Client: The target is a 3-hydroxyacyl-ACP dehydratase from Mucilaginibacter.

Target sequence: MPVNNNDLFHVLRIDKLDGMIVAKLGIDRDSEILKGHFPGHPVVPGACMLQVVKDVLEDSLGTTLRLKKADHLKFMSLVDPTERETVQLEIVYRDAGQEETFVTAKVSADENICFKLQCTFVKI

Starting antibody Fv, with chains H: and L: each numbered sequentially: VH: EVQLVESGGGLVQPGGSLRLSCAASGFTSSNLDMHWVRQAPGKGLEWVASIIHFGRLTSYADSVKGRFTISADTSKNTAYLQMNSLRAEDTAVYYCAREDDYLIAYWGQGTLVTVSS VL: DIQMTQSPSSLSASVGDRVTITCRASQSIQFSVAWYQQKPGKAPKLLIYSANFLLSGVPSRFSGSRSGTDFTLTISSLQPEDFATYYCQQQYSTKLTFGQGTKVEIK

Structure prediction before any mutation:
Amino acid sequence: MPVNNNDLFHVLRIDKLDGMIVAKLGIDRDSEILKGHFPGHPVVPGACMLQVVKDVLEDSLGTTLRLKKADHLKFMSLVDPTERETVQLEIVYRDAGQEETFVTAKVSADENICFKLQCTFVKI
Amino acid sequence: EVQLVESGGGLVQPGGSLRLSCAASGFTSSNLDMHWVRQAPGKGLEWVASIIHFGRLTSYADSVKGRFTISADTSKNTAYLQMNSLRAEDTAVYYCAREDDYLIAYWGQGTLVTVSS
Amino acid sequence: DIQMTQSPSSLSASVGDRVTITCRASQSIQFSVAWYQQKPGKAPKLLIYSANFLLSGVPSRFSGSRSGTDFTLTISSLQPEDFATYYCQQQYSTKLTFGQGTKVEIK
Repeated sequence: MPVNNNDLFHVLRIDKLDGMIVAKLGIDRDSEILKGHFPGHPVVPGACMLQVVKDVLEDSLGTTLRLKKADHLKFMSLVDPTERETVQLEIVYRDAGQEETFVTAKVSADENICFKLQCTFVKI
Repeated sequence: EVQLVESGGGLVQPGGSLRLSCAASGFTSSNLDMHWVRQAPGKGLEWVASIIHFGRLTSYADSVKGRFTISADTSKNTAYLQMNSLRAEDTAVYYCAREDDYLIAYWGQGTLVTVSS
Repeated sequence: DIQMTQSPSSLSASVGDRVTITCRASQSIQFSVAWYQQKPGKAPKLLIYSANFLLSGVPSRFSGSRSGTDFTLTISSLQPEDFATYYCQQQYSTKLTFGQGTKVEIK
């Protein structure tokens, strides 16, 4: 992978509520990340879903975060970027003291949950 | 055959109040993700207020914050804009617009509010 | 607050001309831009969402593009029904601000 960040997702819409973020994300079908997964039938890598949760939360909070602990991380179904142009991201977060943030997040395509995360980030 | 119909506009004195209504019909979704956008005579569009995510997010332009309140009644398929402490600069055509899946594609035809002595 | 600086404020063009309208965002908003057309006495009509996606039923002569914080609406071959005022709108913050508008007039 290039040293520069090669984002698979980009923001089409973002709504920031108190303790909650709802975003519509576009998938960059030309991303180099997709070329290495399931030759001929690219699939959005699960690691990209964790990364986009972190990136969106960092942007929304105006801070840099490090994953301290992932309590639950589930990949429920595959996202096929040739069949799916967008996904929805929902992040619920709360301040847990000691520079920590508890997070519950999900990524869905239409009504199908593709990824769920419960974790703790710490402010760097 | 979806439709949005604004009502409640009219002439009002400075300091007065009006309540605008936006009645939705023909939509299949039960939520009322709604926006109010105004346009003063001969001027551009100005976003005024939003109510989205089942009422969990309300937001207001700085020019109206503290004076205007957006609300929705899903049992009546109607959104409202309560406008208090009206000023001459609030004179505009007020449009309601509905958002479905982040697209603000459905608009009413507007209702005129005139604030004048 | 995110400001959208739209230019030009007006332009005159002939049928068949290529027309370009630009909005600049005061900060990164990624692809969170919509474009609207408004004719006199009518409500705005959504043309473009997500910076470069054409709403179903909008003629293919309309297109949108993004370069950093610069967003462009292009009409490849202006038609008589395209004389209107055009607005961009950012959707990256809870305050859904519009650009100032661009009036496209027939020459």

Consultant: Every structure and outcome here is computed, so gains and losses reflect predictions and not measured affinities.

Client: What does L:F31W/L:S32D do?

Consultant: It gives a large predicted loss. At the start, L:F31 rests on target H10 and pairs backbones with target V11, while L:S32 hydrogen-bonds to the backbone of target L12. With both enlarged, no reliable pose emerges. This part of CDR-L1 may be short of room.

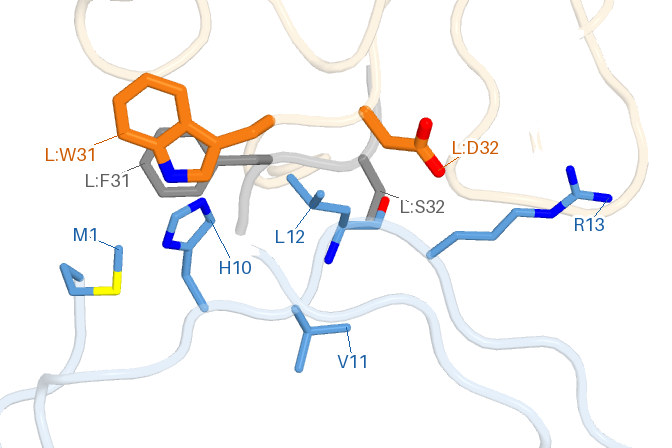
L:F31W/L:S32D near target H10, V11 and L12, with old side chains gray, new ones orange and target residues blue. Here and below, any dashes link polar atoms that lie close in one sampled model; only those that persist from model to model count as bonds in the text.

Client: And H:I52V/L:S32N?

Consultant: That design is predicted to bind far more weakly, with no dependable placement. Valine shortens the side chain lying against target D15, and asparagine enlarges the serine bonded to target L12. Either could be responsible.

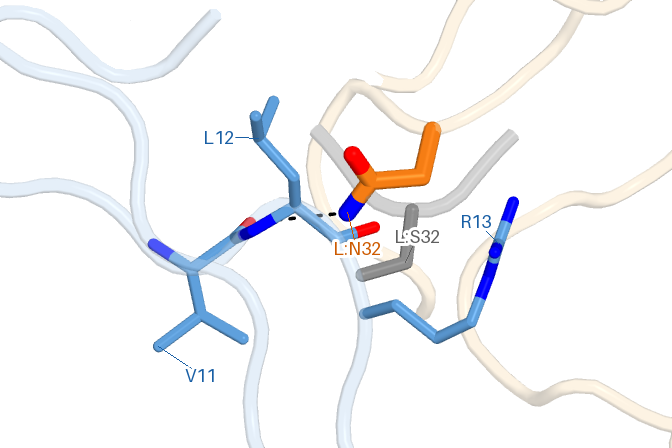
L:S32N beside target V11, L12 and R13.

Client: How about L:Q91D/L:Y92V in CDR-L3?

Consultant: The predicted loss is large, and the pose uncertain. L:Q91 only grazes the target, but L:Y92 covers target V11 and I14 and hydrogen-bonds to D59. Valine has neither that reach nor the hydroxyl, which may matter.

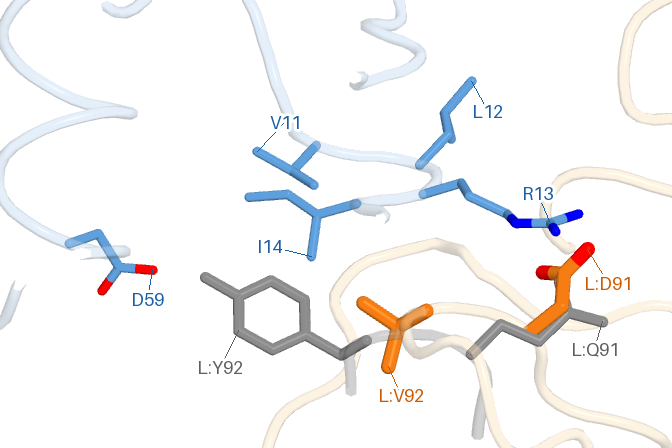
L:Q91D/L:Y92V with target V11, I14 and D59.

Client: What happens with H:E99Q?

Consultant: This is a predicted gain, and it becomes the reference, the design to beat. H:E99 forms a salt bridge with target R13 but sits near the negative D15. Glutamine keeps a hydrogen bond to R13 and plausibly relieves the repulsion in this pose. L:Q91 also gains a backbone bond with target I14.

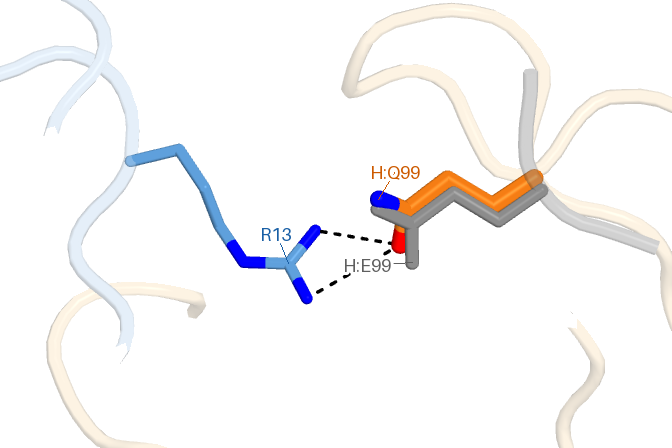
H:E99Q next to target R13.

Client: Then L:S28F/L:S93L/L:T94R?

Consultant: It is predicted to bind more weakly than the reference. L:T94 loses its hydrogen bond to the backbone of target K16, and none of the three new side chains finds a stable contact. Backbone pairing with target V11 and I14 also disappears, so the extra bulk may unsettle the light-chain loops.

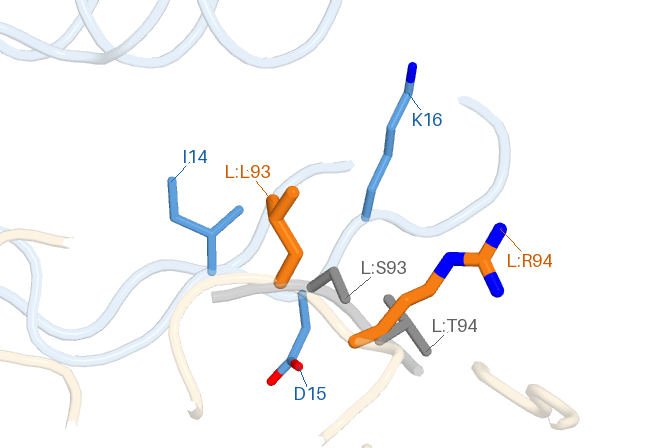
L:S93L/L:T94R near target I14, D15 and K16.

Client: What of L:I29L/L:F31M/L:Y92Q?

Consultant: A large predicted loss follows, without a credible pose. L:I29 hardly meets the target, but the other substitutions remove the rings lying on target H10, V11 and I14. Flexible side chains may replace those surfaces poorly.

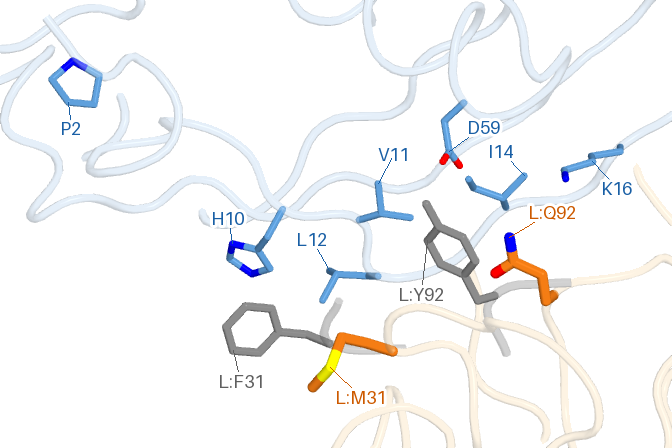
L:F31M/L:Y92Q with target H10, V11 and I14.

Client: And H:G55P in CDR-H2?

Consultant: The design is predicted to bind much more weakly and has no reliable pose. H:G55 makes no lasting contact, so the contacts do not explain this. Proline restricts the backbone, perhaps in a way this arrangement cannot accommodate.

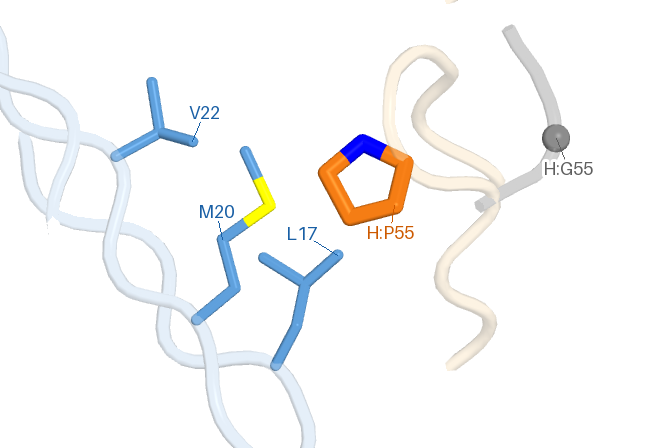
H:G55P laid onto the reference pose, near target L17, M20 and V22.

Client: What about H:Y102A in CDR-H3?

Consultant: Here the predicted loss is large, with no convincing placement. The tyrosine lies across target L12, R13 and K24, and this pose seems to depend on a surface that alanine cannot supply.

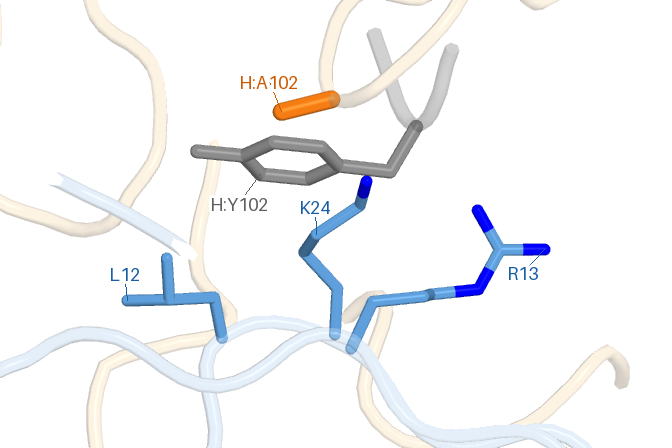
H:Y102A laid onto the reference pose, with target L12, R13 and K24.

Client: How does H:G55P/H:Q99E/L:F53R fare?

Consultant: It is predicted to bind more tightly and becomes the reference. The pose shifts: H:P55 now sits against target V22 and E90, and the restored H:E99 bridges both R13 and K24. H:F54 reaches target D110 and E111, L:R53 just brushes E85, and H:H53 gives up D15. Proline alone is a predicted loss, so its value evidently depends on the accompanying changes.

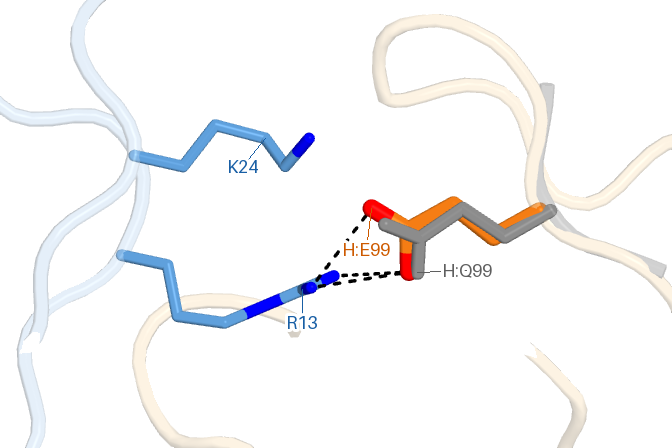
H:Q99E with target R13 and K24, the previous binder laid onto the new pose.

Client: And H:F54Y/L:S93T?

Consultant: That brings a predicted loss. Tyrosine keeps the packing on target D110 and E111, but threonine drops the hydrogen bond from L:S93 to target D15. H:D101 also loses bonds to the backbone of target E85 and T86. The missing polar contacts may account for it.

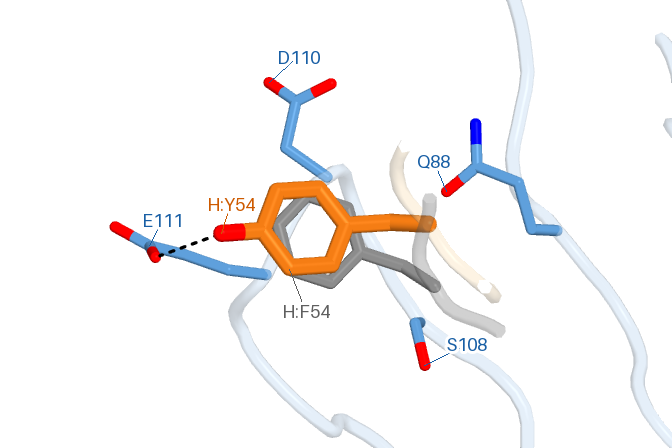
H:F54Y near target Q88, D110 and E111.

Client: What comes of L:Q91E/L:Y92D/L:T94D?

Consultant: The design is predicted to bind far more weakly, and its pose is unresolved. In the reference, these positions hydrogen-bond along target R13, I14 and D15. Three new carboxylates probably repel D15 and one another, and the tyrosine covering target V11 and I14 is gone.

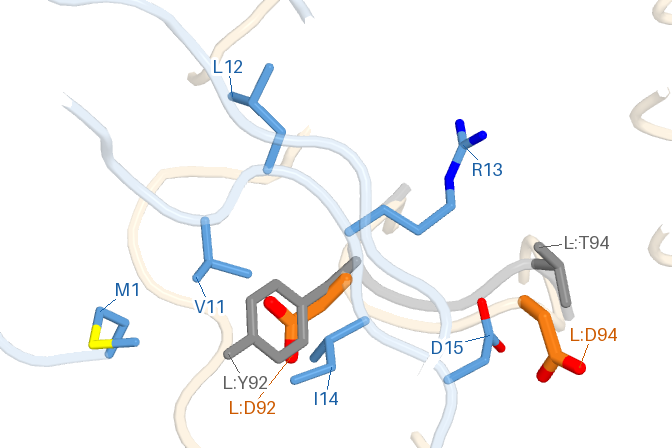
L:Y92D/L:T94D laid onto the reference pose, along target V11 to D15.

Client: What about H:Y102A/L:F31I?

Consultant: The pair yields a predicted gain and is the new reference. H:Y102 leaves target L12 and K24, and the alanine settles against E85. L:I31 packs against target L12, whereas L:F31 has no stable contact in the shifted pose. H:D101 adds contacts with target K24 and R84, and L:Y49 bonds to E85. Isoleucine may take over the covering of L12, making tyrosine dispensable, though neither substitution is isolated in this pose.

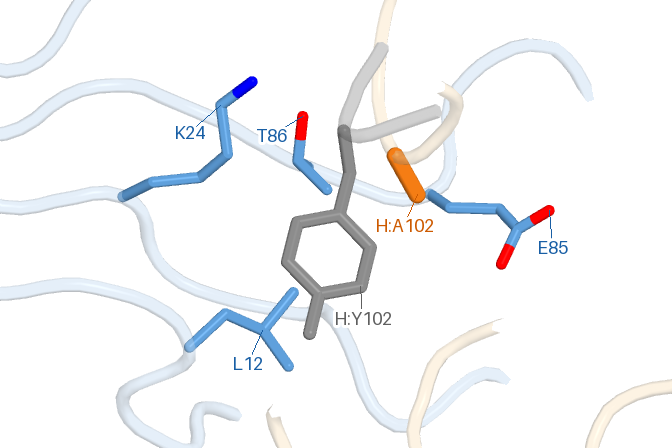
H:Y102A among target L12, K24, E85 and T86.

Client: And H:L57Q?

Consultant: It produces a large predicted loss. Leucine packs against target D15 and V22. Glutamine hydrogen-bonds to D15 but loses that packing, and heavy-chain contacts with target D110, E111 and K24 fall away. Nonpolar fit appears to be worth more here than the added bond.

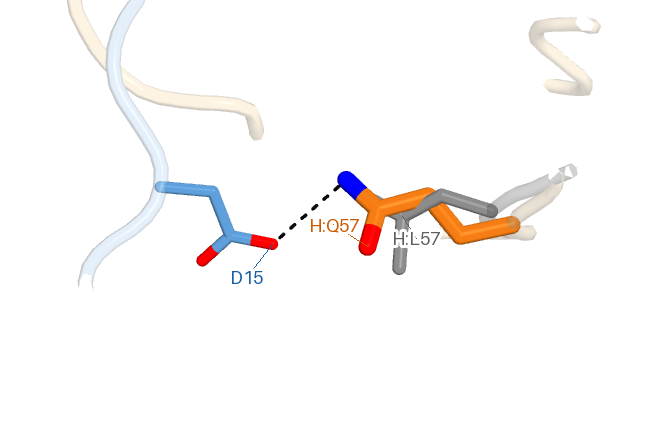
H:L57Q by target D15, the previous binder laid onto the new pose.

Client: What does L:Q30N change?

Consultant: Predicted binding is essentially unchanged, so the reference stays. Glutamine touches target M1 and bonds to its backbone. Asparagine touches M1 and P2 and bonds to the backbone of target V11, apparently an even trade.

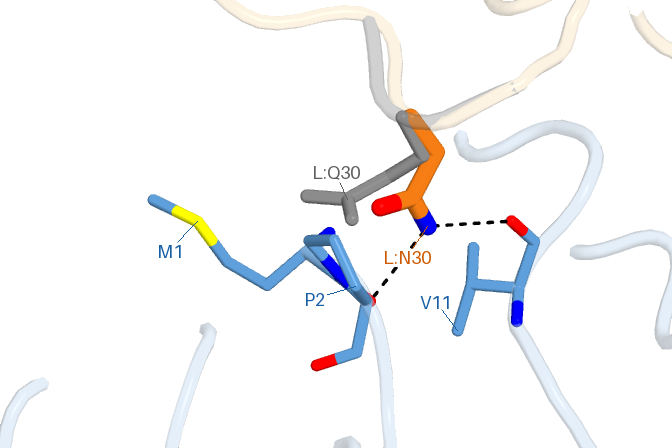
L:Q30N with target M1, P2 and V11.

Client: How about H:D101F/L:Y49F?

Consultant: This design is predicted to bind more weakly. H:D101 makes a salt bridge with target R84 and hydrogen bonds to K24, E85 and T86, while phenylalanine merely rests on E85. L:F49 lacks the hydroxyl and loses its hold on target E85. Both substitutions remove polar groups that this loop seems to need.

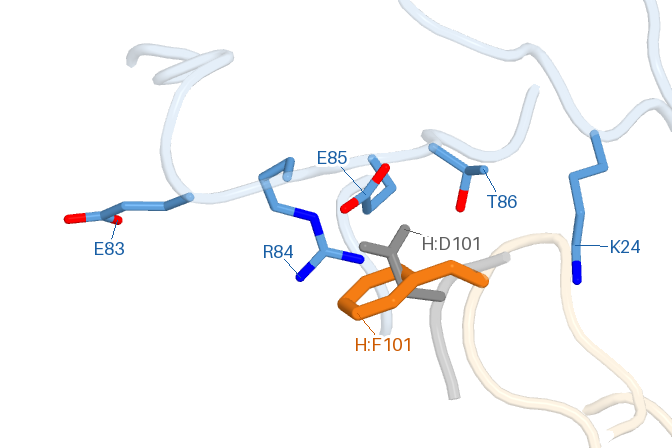
H:D101F near target K24, R84, E85 and T86.

Client: And H:I52L/H:F54Y/L:Q91L?

Consultant: The result is a predicted loss. Position H:52 remains marginal, H:Y54 adds contact with target Q88, and L:L91 keeps the backbone bond to R13. However, H:N31 loses target D110 and H:L57 loses D15. The contacts single out no one substitution.

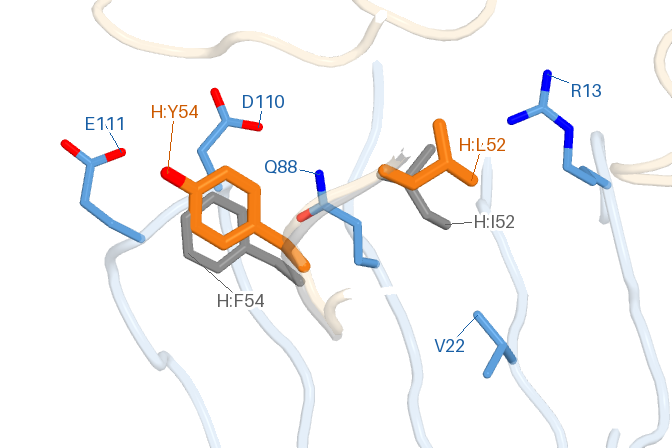
H:I52L/H:F54Y with target R13, V22, Q88, D110 and E111.

Client: What about L:S32T?

Consultant: It is predicted to bind much more weakly, with no trustworthy pose. Serine bonds to the backbone of target L12. Threonine keeps a hydroxyl but adds a methyl, which suggests a tight space and fits the predicted losses in designs carrying aspartate or asparagine here.

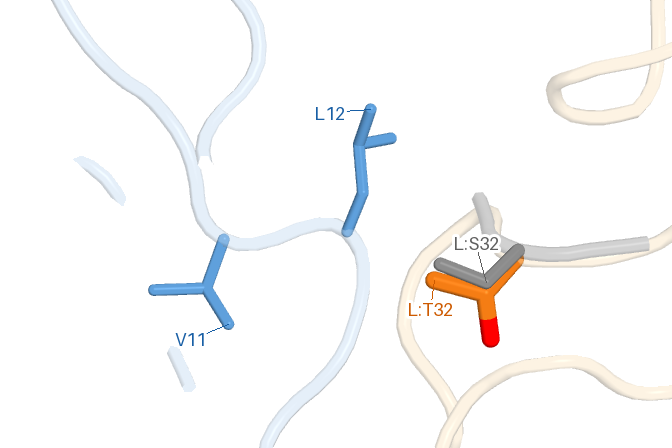
L:S32T laid onto the reference pose, beside target V11 and L12.

Client: Which design is best overall?

Consultant: The one carrying H:G55P/H:Y102A/L:F31I/L:F53R, with H:E99 back as it began. It shows a large predicted gain over the start, and its interface is modelled with confidence.

Its sequence: VH: EVQLVESGGGLVQPGGSLRLSCAASGFTSSNLDMHWVRQAPGKGLEWVASIIHFPRLTSYADSVKGRFTISADTSKNTAYLQMNSLRAEDTAVYYCAREDDALIAYWGQGTLVTVSS VL: DIQMTQSPSSLSASVGDRVTITCRASQSIQISVAWYQQKPGKAPKLLIYSANRLLSGVPSRFSGSRSGTDFTLTISSLQPEDFATYYCQQQYSTKLTFGQGTKVEIK

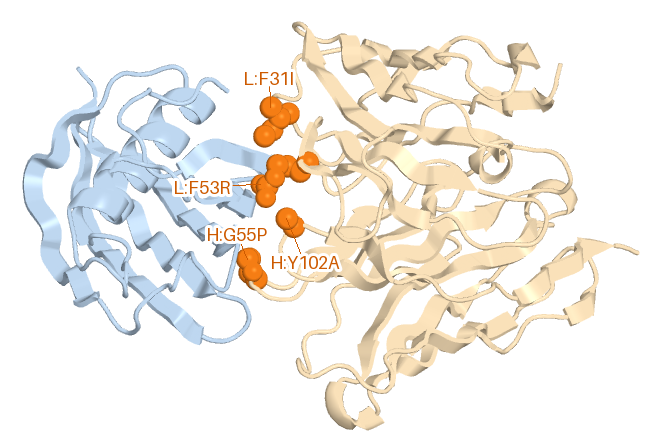
The whole final complex, with the target pale blue, the binder pale orange and side chains that differ from the start as orange spheres.

Client: So what does this target want from a binder?

Consultant: The predictions favor hydrogen bonds along the target strand from L12 to D15, supplied by a small serine at L:32, the backbone of L:Q91 and L:Y92, and the hydroxyl residues L:S93 and L:T94. They favor nonpolar packing nearby: L:I31 on target L12, the L:Y92 ring on I14, and H:P55 and H:L57 on V22. H:F54 and H:N31 hold the target loop around D110.

In the final pose, acidic side chains suit the target's basic residues, with H:E99 meeting R13 and K24, and H:D101 meeting R84. Target E85 takes a hydrogen bond from L:Y49, a salt bridge from L:R53 and packing from the small H:A102.

The predictions argue against enlarging L:S32 or putting glutamine at H:57. Less certainly, since these changes come in groups, they disfavor clustering acids in CDR-L3, replacing L:Y92 and stripping the polar groups from H:D101 and L:Y49. H:P55 and H:A102 are favored only in combination with other substitutions, so each needs judging in the pose it will occupy.